# Shaping a minibinder against an RrF2 family regulator

The starting design is a helical minibinder of 82 residues that has no reliable modelled position on its target, an RrF2 family transcriptional regulator from Thiofilum.

Target sequence: MTLSEHGWNAIMTMATLATHMGAEALRLKDIRAQVKVSRPYMERTLAKLRQAGLVEGIRGTGGGYYLSKPAHQITLAEIVTAAESPEPHAQWLDMQPTTVEQLVTQEIWREMDNKLHGLLASVTLGSLLRIEQRRPSYKPGLTARLIAKMFPPRLPETGMAY

Starting design: RASIKEKFLKRLSKKKSIFKEFGLNEEDYKSIKEEGLKNVKKFEDANGDDDDDDDEKYERFIDFLLDFIAKLLILEKLIKKI

Computed backbone of the complex, before any changes:
């Protein structure tokens, strides 16, 4: 499991939908006002979330997006898994190790991956909304930007961070 | 030639200002250091006495380790507010 700016942006997209208190679908432009990403990026994110069964879309004039199930039934792990692409590191973790060093490194990666998944699975979108209400100065898009600044992505498919 | 432990501590110290931007205090920094050194020791024990094999792999491992530990702690602090 990976958590990058994509996972954070997806969490903030879902949080935006949940705070709308949505009997009504929320339009793409209204979501973008909160998450602060490009239109093509937001459309791709919503498509991934819809494919995972987390979001529904309504076409046409007055259309938009809404949660497919209650926020307290949606874990952050589901959101991140939907939004993050499979990483080359994930494929590397499934490879048979050829050295003791590679075996131990894979075990450390797997342990860290399991811890990340466990933390994300222990938090629902409903629980996260309670945190945001207690911090009115919190700006969701800034967290994703800081994550990207702290851990910039490496080269595309040929340059791996590890 | 610096050991993997020394390389880890050097990289960690360079990240201190960014951690403060995330609202991590000195206690959080100490927690990251302790968890990081625990995993560095596991990696070091697995490599035995072959410290000169590939400095680039050690640097990539350290960067990955710091990224993961910092993200886990940030998430943990968010969860504790629930």
């Amino acid at each position: 499991m990976t958590l990058s700016e994509h996972g954070w942006n997806a969490i903030m997209t879902m949080a935006t939908l949940a705070t709308h208190m949505g009997a009504e679908a929320l339009r793409l432009k209204d979501i973008r006002a909160q998450v602060k990403v490009s239109r093509p990026y937001m459309e791709r994110t919503l498509a991934k979330l819809r494919q995972a069964g987390l979001v529904e879309g309504i076409r046409g004039t007055g259309g938009g997006y809404y949660l497919s199930k209650p926020a307290h039934q949606i874990t952050l792990a589901e959101i991140v898994t939907a939004a993050e692409s499979p990483e080359p590191h994930a494929q590397w973790l499934d490879m048979q190790p050829t050295t003791v060093e590679q075996l131990v490194t894979q075990e450390i990666w797997r342990e860290m991956d399991n811890k990340l998944h466990g933390l994300l699975a222990s938090v629902t979108l409903g629980s996260l909304l309670r945190i945001e209400q207690r911090r009115p100065s919190y700006k969701p898009g800034l967290t994703a930007r800081l994550i990207a600044k702290m851990f910039p992505p490496r080269l595309p498919e040929t340059g791996m961070a590890y | 030639r610096a050991s993997i432990k020394e390389k880890f501590l050097k990289r960690l110290s360079k990240k201190k200002s960014i951690f403060k931007e995330f609202g991590l205090n000195e206690e959080d920094y100490k927690s990251i250091k302790e968890e990081g050194l625990k995993n560095v020791k596991k990696f070091e024990d697995a490599n035995g006495d072959d410290d000169d094999d590939d400095d680039e792999k050690y640097e990539r491992f350290i960067d990955f380790l710091l990224d993961f530990i910092a993200k886990l702690l940030i998430l943990e602090k968010l969860i504790k507010k629930i």

All structures and outcomes here are computed rather than measured, so every statement about binding is a prediction. Each variant makes one or more swaps in the best binder so far, the incumbent, and is compared with it.

## Binder helices 2 and 3

What does Ala46→Leu do in helix 2? The variant ranks lower and is dropped. Leucine adds nonpolar bulk, but neither design docks convincingly, so no contact explains the difference.

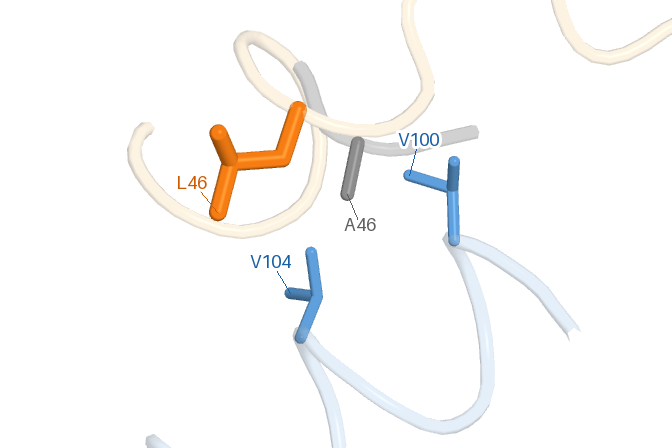
Ala46→Leu with target Val100 and Val104, showing the old side chain in gray, the new in orange and target residues in blue. Throughout, dashed lines are the polar contacts of just the one model drawn; the discussion ignores those that don't recur across predictions.

How does Lys71→Ile fare in helix 3? Predicted binding is reduced. A charged side chain becomes hydrophobic, yet the placement remains uncertain, and the starting design stays.

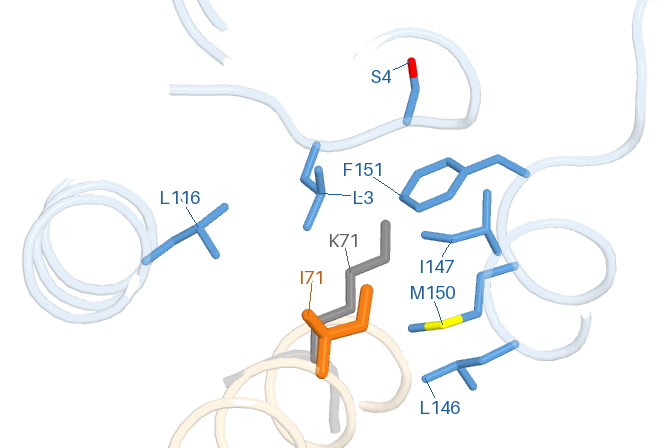
Lys71→Ile with target Leu3, Met150 and Phe151.

What about Phe64→Tyr with Leu66→Met, also in helix 3? The pair ranks worse and is discarded. There is still no dependable pose in which to judge the added hydroxyl or the more flexible methionine.

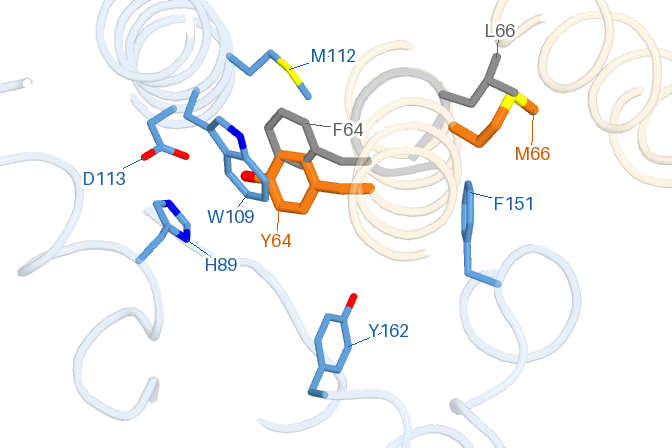
Phe64→Tyr and Leu66→Met with target His89, Trp109 and Tyr162.

What follows from Asn39→Tyr in helix 2? This variant is predicted to bind more tightly and becomes the incumbent. A defined pose appears, with Tyr39 lying against target Ile108 and Glu111 and hydrogen bonding to Lys115. Tyrosine plausibly suits this mixed patch because it offers both a broad ring and a polar tip.

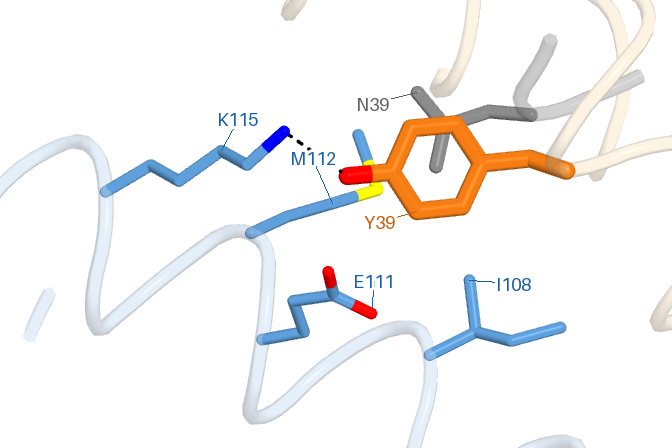
Asn39→Tyr with target Ile108, Glu111, Met112 and Lys115.

## Around the target's Trp109 helix and Met150

Does Asp67→Glu in helix 3 make a difference? Predicted binding is essentially unchanged, so Asp67 stays. Aspartate has no consistent partner, and the longer glutamate only grazes target Phe151.

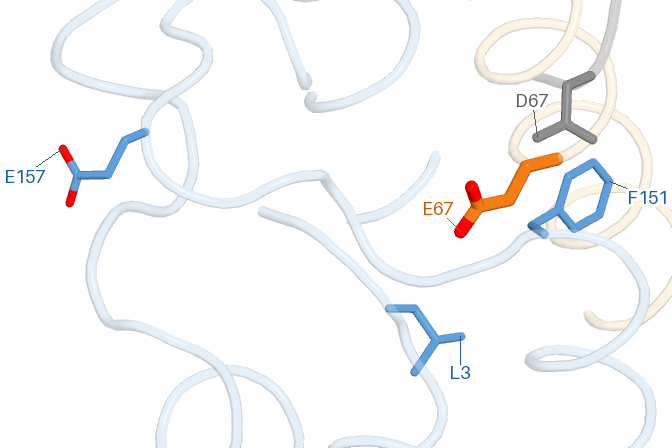
Asp67→Glu with target Leu3, Phe151 and Glu157.

How do Phe64→Thr and Lys71→Ser work together in helix 3? The variant ranks higher, and both are kept. Thr64 retains the phenylalanine's contact with target Trp109 but loses Tyr162, while Ser71 only brushes the Phe151 that lysine rested against. Binder Phe68 gains target Trp109, and binder Ala46 gains Val100. Smaller side chains may let the helices settle better, though neither swap can be credited alone.

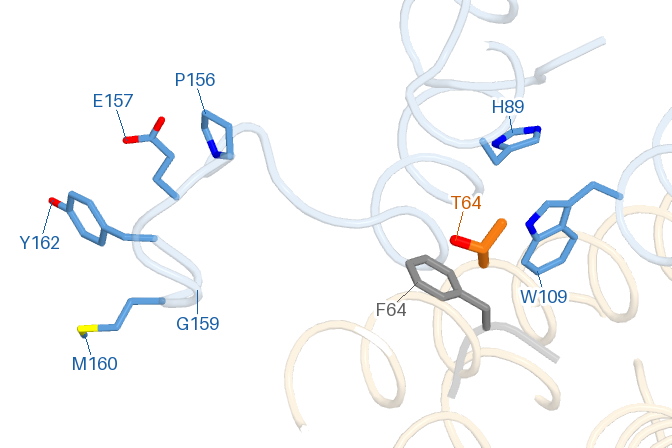
Phe64→Thr with target His89, Trp109 and Tyr162.

What happens with Phe22→Ala in helix 1 and Phe68→Asn in helix 3? The ranking holds about level, and the incumbent stands. Ala22 keeps target Met150 but loses Leu146 and Ile147. Asn68 keeps Met112 but gives up His89, Trp109, Asp113 and Leu116. New contacts, from binder Lys57 to target Glu101 and binder Ile69 to Met112, may compensate, but do not fully explain why losing both rings costs so little.

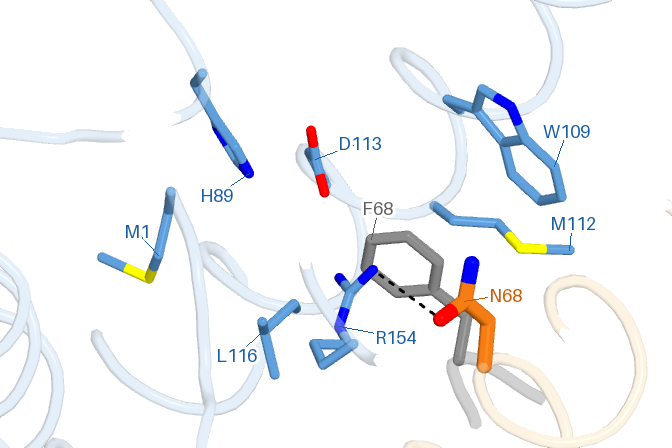
Phe68→Asn with target His89, Trp109, Met112 and Leu116.

Where do Tyr39→Trp, Leu72→Trp and Ile74→Leu lead? The variant is expected to be a far weaker binder and is rejected. In the incumbent, Tyr39 lies on target Ile108, Glu111 and Met112, its hydrogen bond now going to Glu111. In helix 3, Leu72 meets target Lys115, Leu116 and Leu119, and Ile74 meets Met150. After the swaps, no reliable pose remains. Bulky tryptophans or the missing hydroxyl could be responsible.

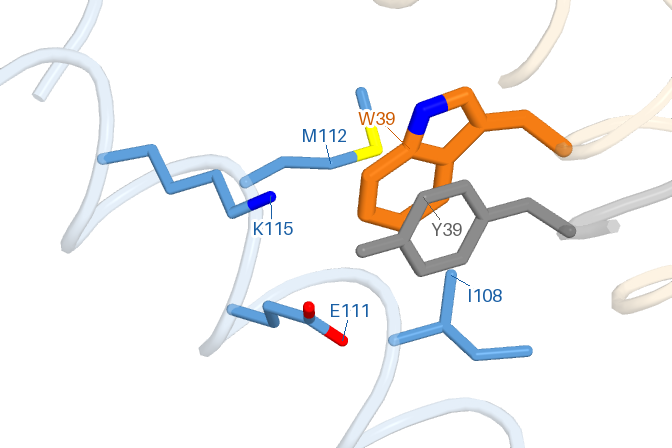
Tyr39→Trp with target Ile108, Glu111, Met112 and Lys115.

And Leu72→Trp paired with Lys15→Tyr in helix 1? This variant ranks lower, so neither is kept. Trp72 holds target Lys115 and Leu119 but loses Leu116, and Tyr15 trades lysine's hydrogen bond to the Met150 backbone for side-chain packing. Binder residues 74, 78 and 81 gain target Trp8, Leu128 and Ile131 respectively, while residues 22, 43 and 46 lose Met150, Glu101 and Val100. The large indole may seat helix 3 less well, but the lost hydrogen bond could also matter.

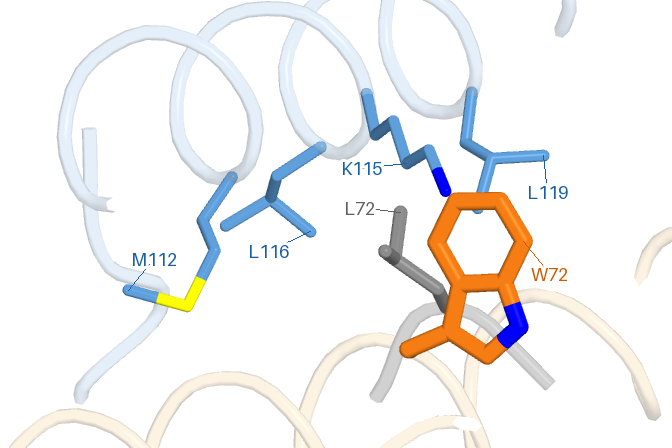
Leu72→Trp with target Met112, Lys115, Leu116 and Leu119.

## The binder's C-terminus and helix 1

What does Ile82→Leu change at the binder's tip? It ranks about the same and is not adopted. Isoleucine rests on target Ser127 and Ile131, whereas leucine just skims Arg134, which suggests these terminal contacts contribute little.

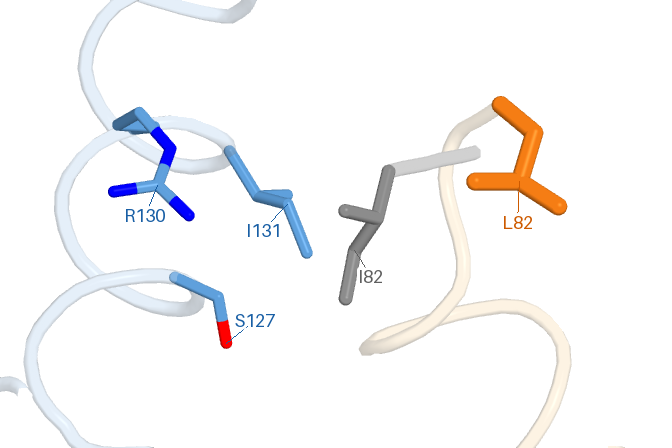
Ile82→Leu with target Ser127, Arg130 and Ile131.

How does helix 1 respond to Phe22→Tyr? Predicted binding hardly moves, and Phe22 remains. The more polar ring keeps target Leu146 and Met150 but loses Ile147, while binder Ile69 picks up Met112. Together with the earlier alanine variant, this suggests a tolerant position.

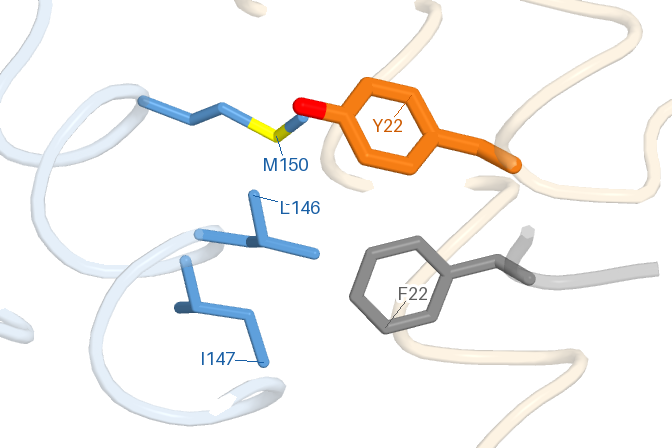
Phe22→Tyr with target Leu146, Ile147 and Met150.

## Helix 3 and the surrounding contacts

What comes of Leu72→Ile? Predicted binding is improved, making this the incumbent. Both side chains touch target Lys115, Leu116 and Leu119, so the contacts alone do not explain the gain. Isoleucine branches closer to the backbone and may fit this largely nonpolar patch more snugly.

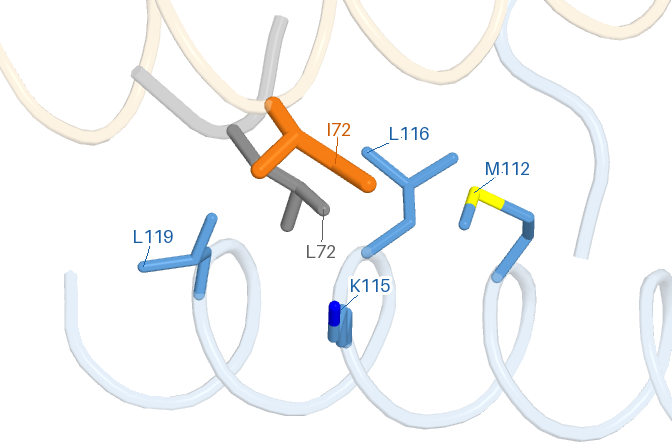
Leu72→Ile with target Met112, Lys115, Leu116 and Leu119.

What is the effect of Leu65→Gly with Ala70→Arg? The variant is predicted to bind more weakly and is set aside. Leu65 sits against target Trp109, but glycine only brushes Trp109 and Met112. Position 70 exchanges slight contact with target Met150 and Phe151 for slight contact with Leu3. The pose shifts: binder Lys42 and Phe61 gain target Ile108 and Thr105, while Phe19, Phe22 and Ala46 lose Met150, Leu146 and Val100. Glycine removes packing and tends to loosen helices, a plausible cause, though arginine may contribute.

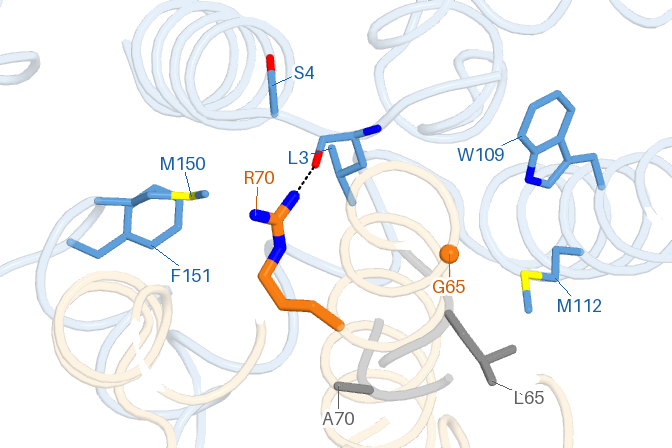
Leu65→Gly and Ala70→Arg with target Leu3, Trp109, Met112 and Met150.

How does the helix take Ile74→Ser with Leu75→Phe? The pair ranks far worse, leaving the incumbent in place. Ser74 loses most of isoleucine's contact with target Met150. Phe75 keeps leucine's partners, target Leu119 and Leu120, and adds Val123 and Ile147. Binder Phe68 and Ser71 gain target Phe151 and Met150, but Phe68 and Ile72 both lose Leu116. The larger ring may lever the helix off that leucine, although the serine could share the blame.

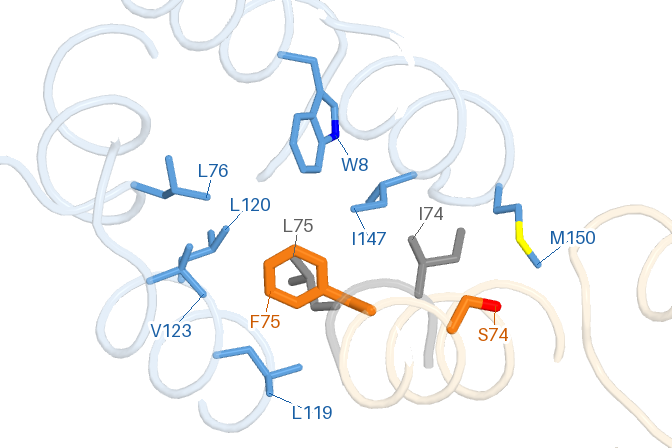
Leu75→Phe and Ile74→Ser with target Trp8, Leu119, Leu120 and Met150.

What about Tyr39→Ile in helix 2 with Leu78→Gln in helix 3? Predicted binding is sharply reduced, and both are discarded. The model no longer places the binder with confidence. Isoleucine cannot reproduce tyrosine's ring packing or its hydrogen bond to target Glu111, while Leu78 had only grazed Ile131. That points toward position 39 without isolating it.

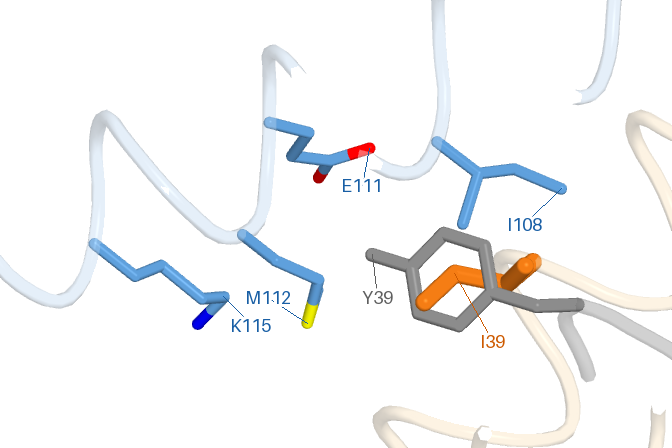
Tyr39→Ile with target Ile108, Glu111, Met112 and Lys115.

## The edges of the interface

How does Ile82→Leu behave now that Ile72 is present? The ranking is again about even, so Ile82 stays. Leucine keeps target Ser127 and Ile131 but loses Val123, and binder Phe43 gains Tyr162. Either isomer appears acceptable here.

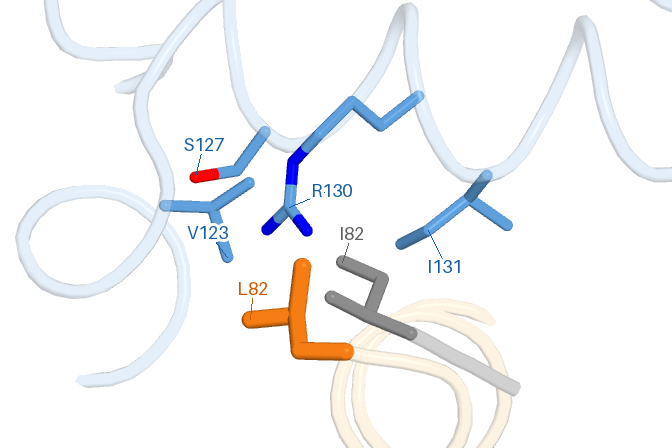
Ile82→Leu with target Val123, Ser127 and Ile131.

What do Ile18→Lys and Phe22→Met in helix 1 do alongside Asn47→Gln in the loop after helix 2? The variant is expected to be a stronger binder, and all three are kept. Lys18 loses isoleucine's faint contact with target Lys149 and Met150. Met22 only skims Met150, where phenylalanine lay against both it and Leu146, and binder Phe19 also leaves Met150. The longer Gln47 packs against target Glu101, which asparagine scarcely reached. Binder Ser71 now touches target Leu3 and hydrogen bonds to its backbone. These gains may outweigh the retreat of helix 1, but the swaps cannot be judged separately.

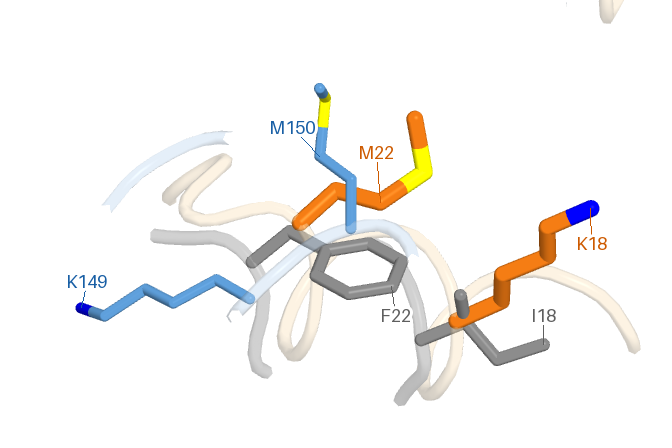
Phe22→Met and Ile18→Lys with target Lys149 and Met150, the old binder laid onto the new pose.

## What this target wants

That last variant is the best overall, ranking far above the start with a confidently predicted interface. It carries Ile18→Lys, Phe22→Met, Asn39→Tyr, Asn47→Gln, Phe64→Thr, Lys71→Ser and Leu72→Ile.

Final design: RASIKEKFLKRLSKKKSKFKEMGLNEEDYKSIKEEGLKYVKKFEDAQGDDDDDDDEKYERFIDTLLDFIASILILEKLIKKI

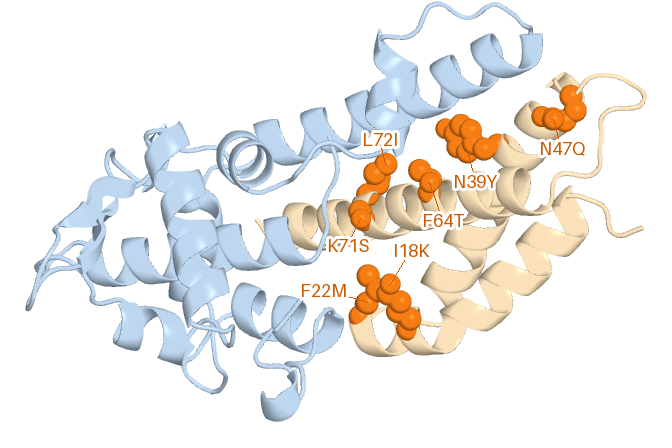
The whole final complex, with the target pale blue, the binder pale orange and side chains that differ from the start as orange spheres.

The predictions favor tyrosine at binder position 39, packing on target Ile108 and Met112 and hydrogen bonding to Glu111. They also favor a largely hydrophobic face on helix 3. Binder Phe61, Leu65 and Phe68 gather around target Trp109, although a variant lacking the Phe68 ring holds its rank. Ile72 covers target Lys115, Leu116 and Leu119, and ranks above leucine there. Binder Ile74, Leu75, Leu78 and Ile79 extend the face over target Trp8, Leu119, Leu120, Val123 and Leu128.

Small polar residues are favored as a pair at binder positions 64 and 71, beside target Trp109 and Leu3 respectively. At target Glu101, the best model has binder Gln47 packing and Lys57 forming a salt bridge. Positions 22, 67 and 82 appear tolerant of the swaps tried.

The predictions argue against replacing Tyr39, putting large aromatics at 72 or 75, or stripping side-chain bulk from 65 or 74, though each warning rests on combined swaps. Overall, they favor a well-seated, mostly aliphatic helix 3 with an aromatic, hydrogen-bonding anchor beside it.